# Antibody Fv designs against a DUF4625 domain-containing protein from an Ignavibacteria bacterium

Target (residues written without a prefix): MRMILISFFLPLLFLSCSREKQVDFRIYDLDIYSIPIDEESTQQEVYASAKVEGFKTISENGNYKFHILLEADLITPDNKVVQSIARLDTTGVQSEKFGKYLNLEVSFILDEKYPLGKYQILLRGKDLMNNKVSEKRQEFTLD

Starting Fv (heavy chain H:, light chain L:, each numbered sequentially): VH: EVQLQESGAELMKPGASVKISCKATGYGSNRGSFEWIKQRPGHSLEWIGEINPKSGSAYYNEKVKGKVTFTADASSNTAYMQLSSLTSEDSAVYYCARAAGGNVYWGQGTTLTVSS VL: DIELTQSPATLSVTPGDSVSLSCRASQSVVSNLHWYQQKSHESPRLLIKYASRSISGIPSRFSGSGSGTDFTLSINSVETEDFGVYFCQQIYYGPPTFGGGTKLDIK

All structures here are predictions, and every statement about binding is computed from them rather than measured.

## Design 1: H:G101->Y / L:R53->M

With H:G101->Y / L:R53->M, predicted binding is about the same. In CDR-H3, the glycine only grazes Y33 and I35, whereas tyrosine packs against I35, P36 and E39. In CDR-L2, methionine gives up the arginine's salt bridge to E105 and its packing on Y47. Gain and loss may cancel, and the starting Fv remains the baseline.

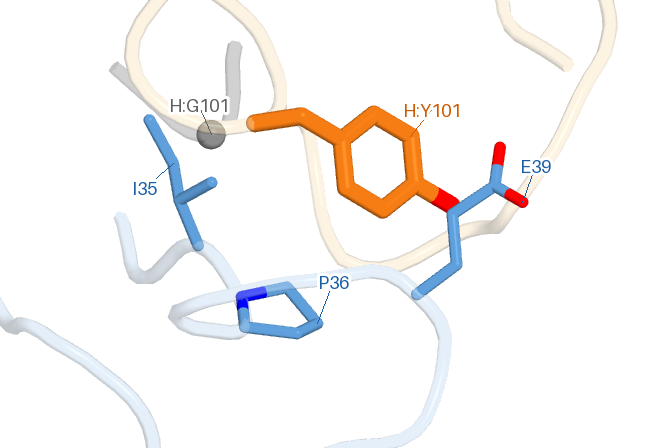
H:G101->Y beside target I35, P36 and E39, with the old binder laid onto the new pose, the old side chain gray, the new one orange and target residues blue. The close-ups each come from a single predicted structure, whose polar contacts are dashed; some don't hold up in repeat predictions, and the text doesn't count them.

## Design 2: H:S57->N

H:S57->N is predicted to bind better and becomes the baseline. Neither serine nor asparagine holds a steady target contact from this CDR-H2 position, so the contacts leave the gain unexplained.

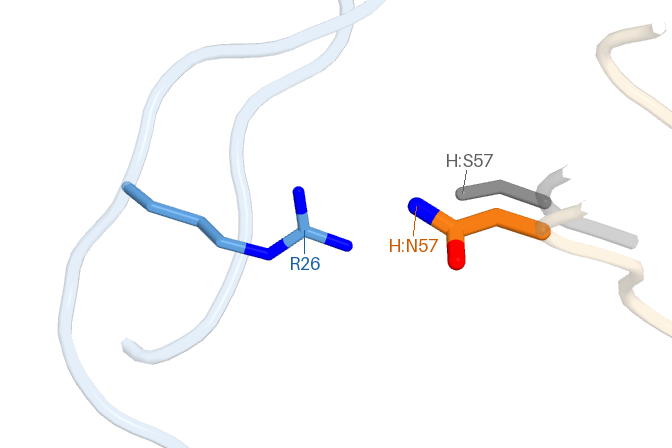
H:S57->N with target R26.

## Design 3: H:E50->D / L:P96->W

Computed binding goes up with H:E50->D / L:P96->W, and both edits are carried forward. In CDR-H2, the shorter aspartate keeps the salt bridge to K51 without sitting close to the like-charged D29. In CDR-L3, proline brushes Y101 and tryptophan merely brushes N103. Elsewhere, H:S55 and H:Y59 gain hydrogen bonds to D29 and Y28 respectively, and H:A100 packs on Y33. Reduced repulsion could contribute, but neither edit is tested alone.

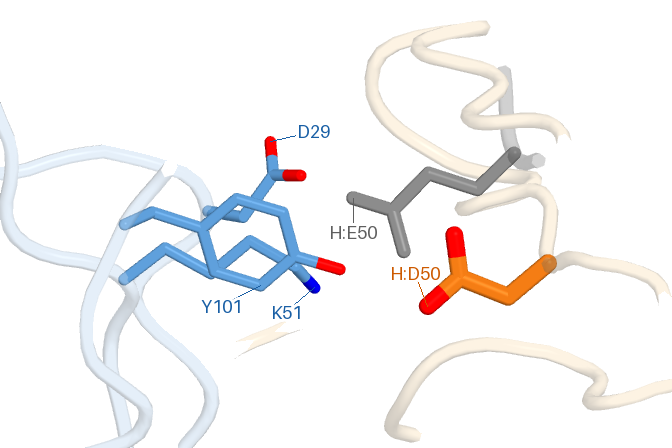
H:E50->D with target D29, K51 and Y101.

## Design 4: H:G32->N / L:I91->K

Predicted binding is weaker for H:G32->N / L:I91->K, so the baseline stands. In CDR-H1, the glycine's backbone hydrogen bond to D31 gives way to asparagine packing on D29 and bonding to the L30 backbone. The CDR-L3 lysine keeps the isoleucine's backbone bond to N103 but finds no partner for its charge. The pose shifts, rearranging the bonds around D29, and either edit could be responsible.

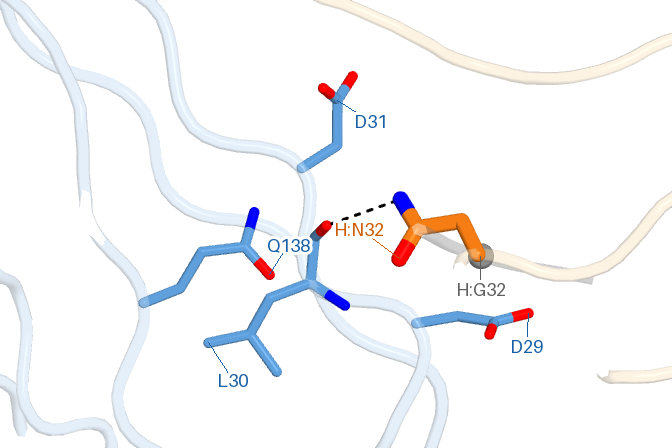
H:G32->N near target D29, L30, D31 and Q138, with the old binder laid onto the new pose.

## Design 5: L:Y92->L

L:Y92->L is predicted to bind worse and is dropped. This CDR-L3 tyrosine packs against F66, L102 and L104, hydrogen-bonds to T90 and pairs backbone to backbone with N103. Leucine retains only the L102 packing and the backbone pairing. Hydrophobicity alone seems insufficient: the site appears to suit a broad ring with a polar tip.

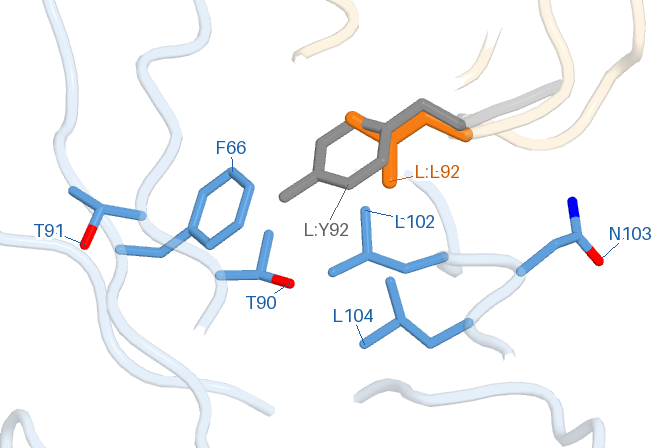
L:Y92->L among target F66, T90, T91, L102, N103 and L104.

## Design 6: H:G32->D

Computed binding goes down with H:G32->D, which is also dropped. The backbone hydrogen bond moves from D31 to D29, and the new carboxylate lies close to that of D29. As the pose shifts, H:R31 and H:S33 gain bonds to D29 while H:N52 and H:S55 lose contacts with it. Repulsion from this acidic stretch is a plausible cause.

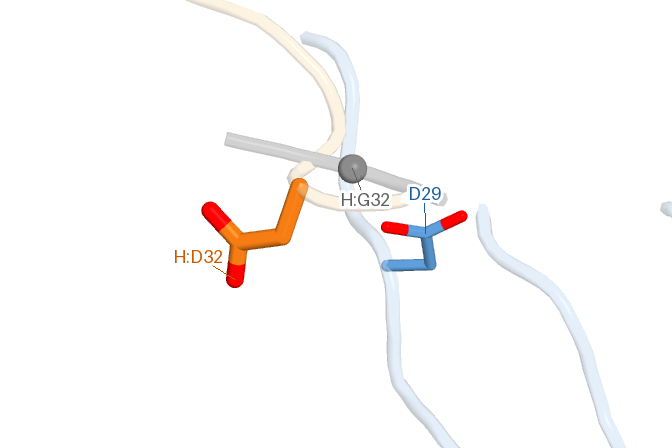
H:G32->D beside target D29, with the old binder laid onto the new pose.

## Design 7: H:Y59->R

H:Y59->R leaves predicted binding essentially unchanged, and the tyrosine stays. Arginine at this CDR-H2 position preserves the hydrogen bond to Y28 and the packing on Y28 and Y101. It adds a salt bridge to E53, but loses the K51 packing and approaches the positive R26, which may offset the benefit.

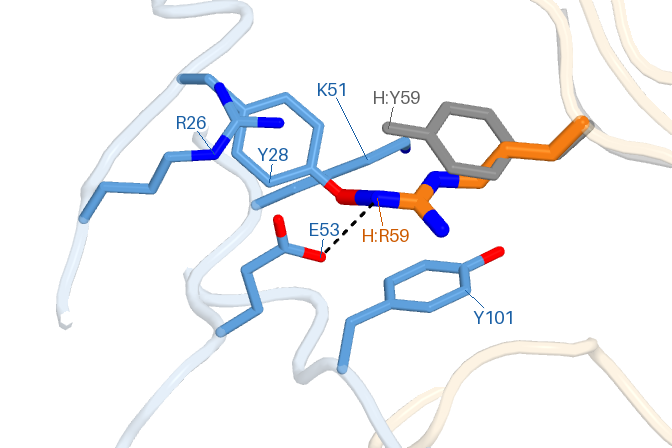
H:Y59->R with target R26, Y28, K51, E53 and Y101.

## Design 8: H:G32->N / H:D50->E

With H:G32->N / H:D50->E, predicted binding is stronger, and this becomes the baseline. The asparagine has no steady target contact, giving up the glycine's bond to D31. The restored glutamate still bridges to K51 and is again close to D29.

The likelier explanation lies elsewhere: the pose shifts, and H:N30 forms hydrogen bonds with both the backbone and side chain of S34. This seems to outweigh losses at I32, D29 and Y28. Since H:N32 also appears in the weaker design 4, and H:E50 is replaced in the stronger design 3, the effects probably depend on context.

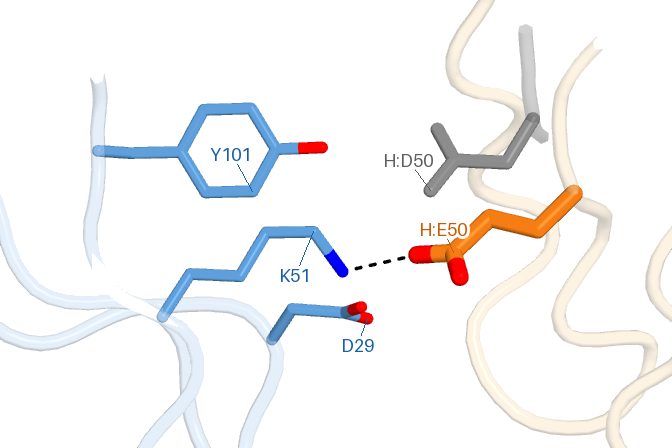
H:D50->E with target D29, K51 and Y101.

## Design 9: H:A100->P / L:Y50->Q

H:A100->P / L:Y50->Q is predicted to bind far worse, and neither edit is kept. The CDR-H3 alanine packs on Y33, while proline only skims Y33 and I35. In CDR-L2, glutamine loses the tyrosine's faint contact with E105. H:N32 picks up packing on Y33, but the H:N30 bonds to S34 disappear, a loss that may matter more than the local changes.

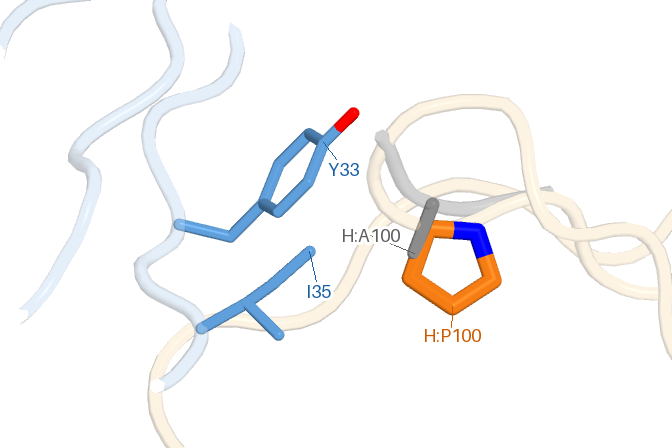
H:A100->P near target Y33 and I35.

## Design 10: L:Y92->W / L:G94->S

Computed binding falls sharply with L:Y92->W / L:G94->S, leaving the baseline in place. Tryptophan still packs on F66 and L102 but loses L104, the T90 bond and the backbone pairing with N103. Serine packs on Y101 where glycine paired with its backbone. CDR-L3 thus appears to lose its strand-like grip, and H:N30 lets go of S34 too.

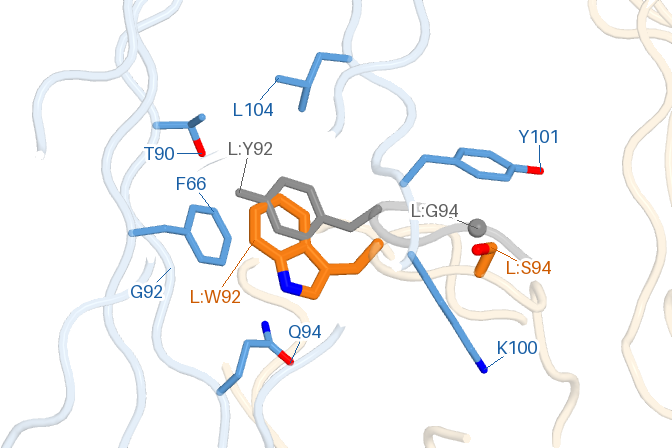
L:Y92->W / L:G94->S with target F66, T90, G92, Q94, K100, Y101 and L104.

## Design 11: H:S33->A / H:G101->P

Predicted binding is much weaker for H:S33->A / H:G101->P, and the pair is discarded. Alanine lacks the hydroxyl with which the CDR-H1 serine bonds to D31. Proline, which has no backbone NH, packs on Y33 in place of the glycine's backbone hydrogen bond. The pose shifts and the S34 bonds break; new light-chain contacts with Y47, N103 and E105 apparently cannot compensate.

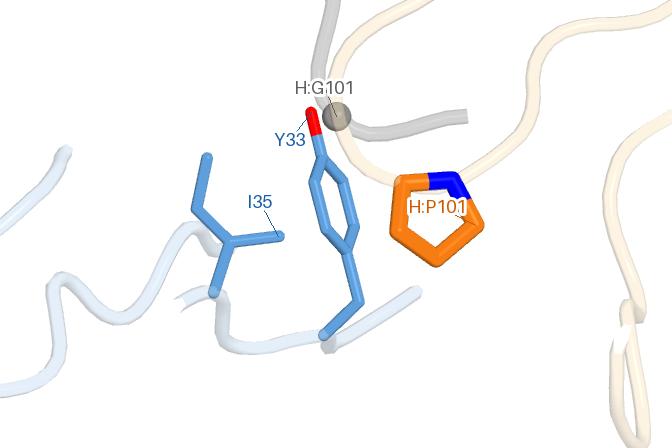
H:G101->P near target Y33 and I35, with the old binder laid onto the new pose.

## Design 12: H:G28->E / L:Y92->F

H:G28->E / L:Y92->F is predicted to bind worse and is not adopted. The CDR-H1 glycine lies lightly against S34, I35 and P36, while glutamate makes no lasting contact. Phenylalanine preserves the tyrosine's packing and backbone pairing but, lacking a hydroxyl, can only pack against T90. The pose also shifts and H:N30 loses S34, so the hydroxyl's share of the decline is unclear.

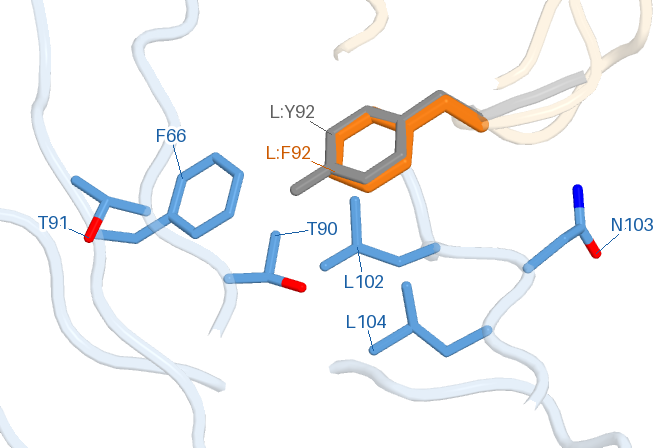
L:Y92->F among target F66, T90, T91, L102, N103 and L104.

## Design 13: H:A100->Y / L:G94->Q

For H:A100->Y / L:G94->Q, computed binding goes down steeply, and the baseline holds. The bulky tyrosine abandons the alanine's packing on Y33 and only grazes D31. Glutamine, like serine before it, trades the backbone pairing with Y101 for packing, suggesting that this pairing depends on glycine's flexibility. In the shifted pose H:E50 reaches Y101, but the S34 bonds are gone.

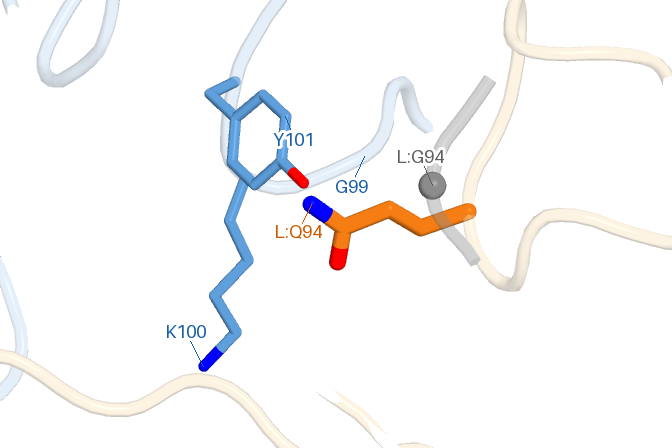
L:G94->Q near target G99, K100 and Y101, with the old binder laid onto the new pose.

## Design 14: H:Y59->R / L:Y50->K

Predicted binding is weaker with H:Y59->R / L:Y50->K, so both are set aside. Arginine exchanges the tyrosine's packing on Y28, D29 and K51 for a Y28 hydrogen bond, Y101 packing and an E53 salt bridge, again near R26. Lysine turns a faint E105 contact into a salt bridge. H:Y59->R alone is neutral on an earlier baseline, so the lysine or the changed context may be responsible; H:N30 again loses S34.

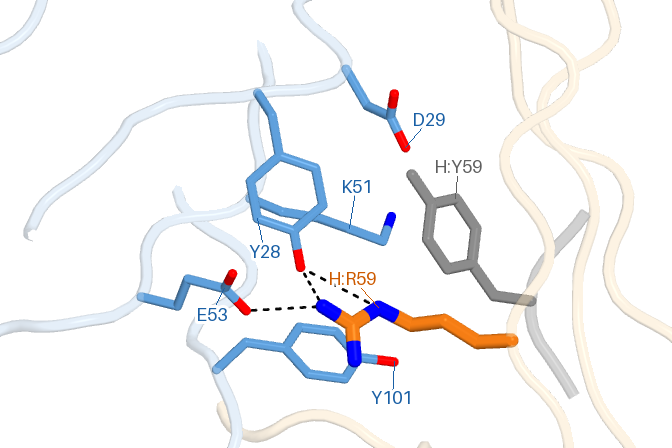
H:Y59->R with target Y28, D29, K51, E53 and Y101.

## Design 15: H:G101->N / L:Y92->W

H:G101->N / L:Y92->W is predicted to bind worse and is not carried forward. The CDR-H3 backbone bond moves from Y33 to D31. Tryptophan keeps F66, L104 and the N103 pairing this time, but loses L102 and the T90 bond. The Fv adopts a different pose, making the decline hard to assign to either edit.

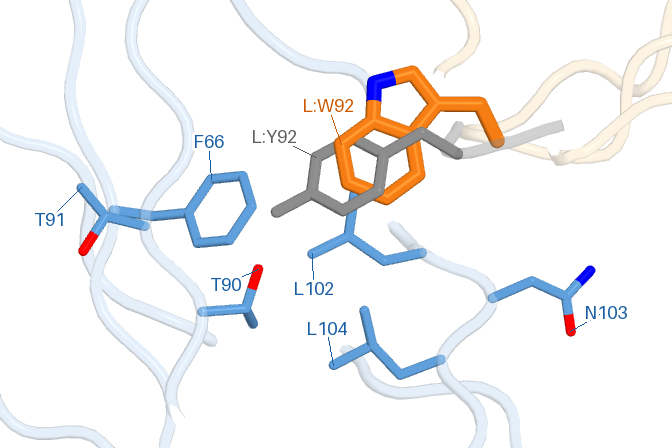
L:Y92->W among target F66, T90, T91, L102, N103 and L104.

## Design 16: H:N52->K / H:Y59->A

Computed binding holds about level with H:N52->K / H:Y59->A, and the baseline is retained. In CDR-H2, asparagine hardly reaches D31, whereas lysine packs on D29 and D31 and forms a salt bridge with D29, though close to the positive K51. Alanine surrenders the tyrosine's packing on Y28, D29 and K51. The changes may offset each other.

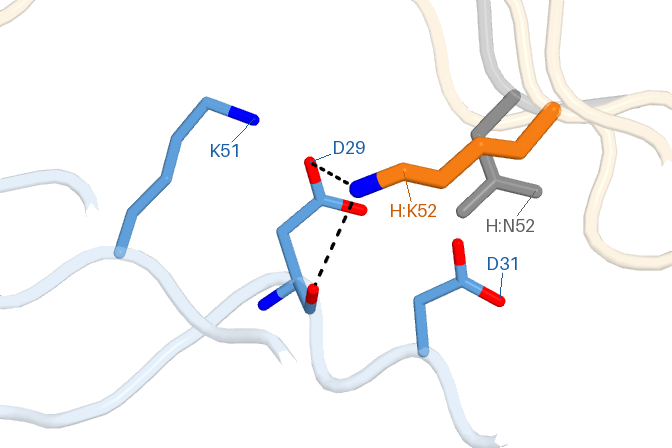
H:N52->K with target D29, D31 and K51.

## The final design and what the target favors

Design 8 is the best overall, with a confidently modelled interface and far stronger predicted binding than the start. It carries H:G32->N / H:S57->N / L:P96->W, with H:E50 restored. None of the new side chains holds a steady target contact, so they probably act indirectly.

Final sequence: VH: EVQLQESGAELMKPGASVKISCKATGYGSNRNSFEWIKQRPGHSLEWIGEINPKSGNAYYNEKVKGKVTFTADASSNTAYMQLSSLTSEDSAVYYCARAAGGNVYWGQGTTLTVSS VL: DIELTQSPATLSVTPGDSVSLSCRASQSVVSNLHWYQQKSHESPRLLIKYASRSISGIPSRFSGSGSGTDFTLSINSVETEDFGVYFCQQIYYGPWTFGGGTKLDIK

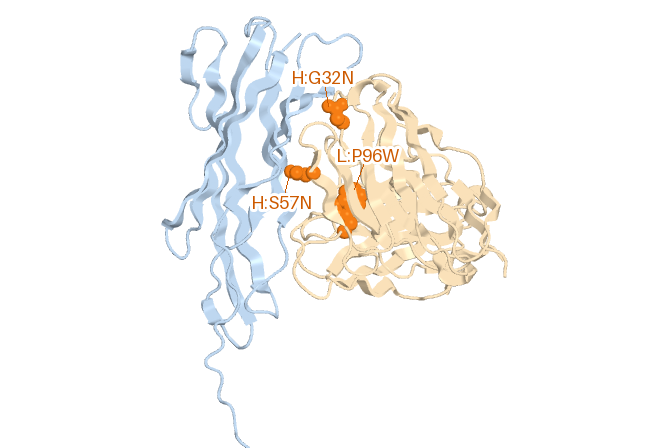
The final complex, with the target pale blue, the binder pale orange and side chains that differ from the start as orange spheres.

On the light chain, the predictions favor a CDR-L3 that pairs with the target backbone at Y101 and N103. L:Y92 has the clearest support, covering F66, L102 and L104 while bonding to T90; every design that replaces it is predicted to bind worse. L:Y93 adds aromatic packing on F66 and L102, and glycine appears preferable at L:94, although its replacements come only in pairs.

On the heavy chain, they favor H:N30 bonding to S34, a contact lost in most of the weaker later designs. Small H:A100 and H:G101 suit Y33. D31 takes the hydroxyl of H:S33 and the positive charges of H:R31 and H:K54, while K51 pairs with an acid at H:50. H:59 appears more tolerant.

The predictions argue against aspartate at H:32 beside D29 and, less directly, against proline at H:100 or H:101 and bulk at H:100. They also discourage pursuing extra salt bridges or packing at the expense of the backbone hydrogen bonds to S34, Y101 and N103.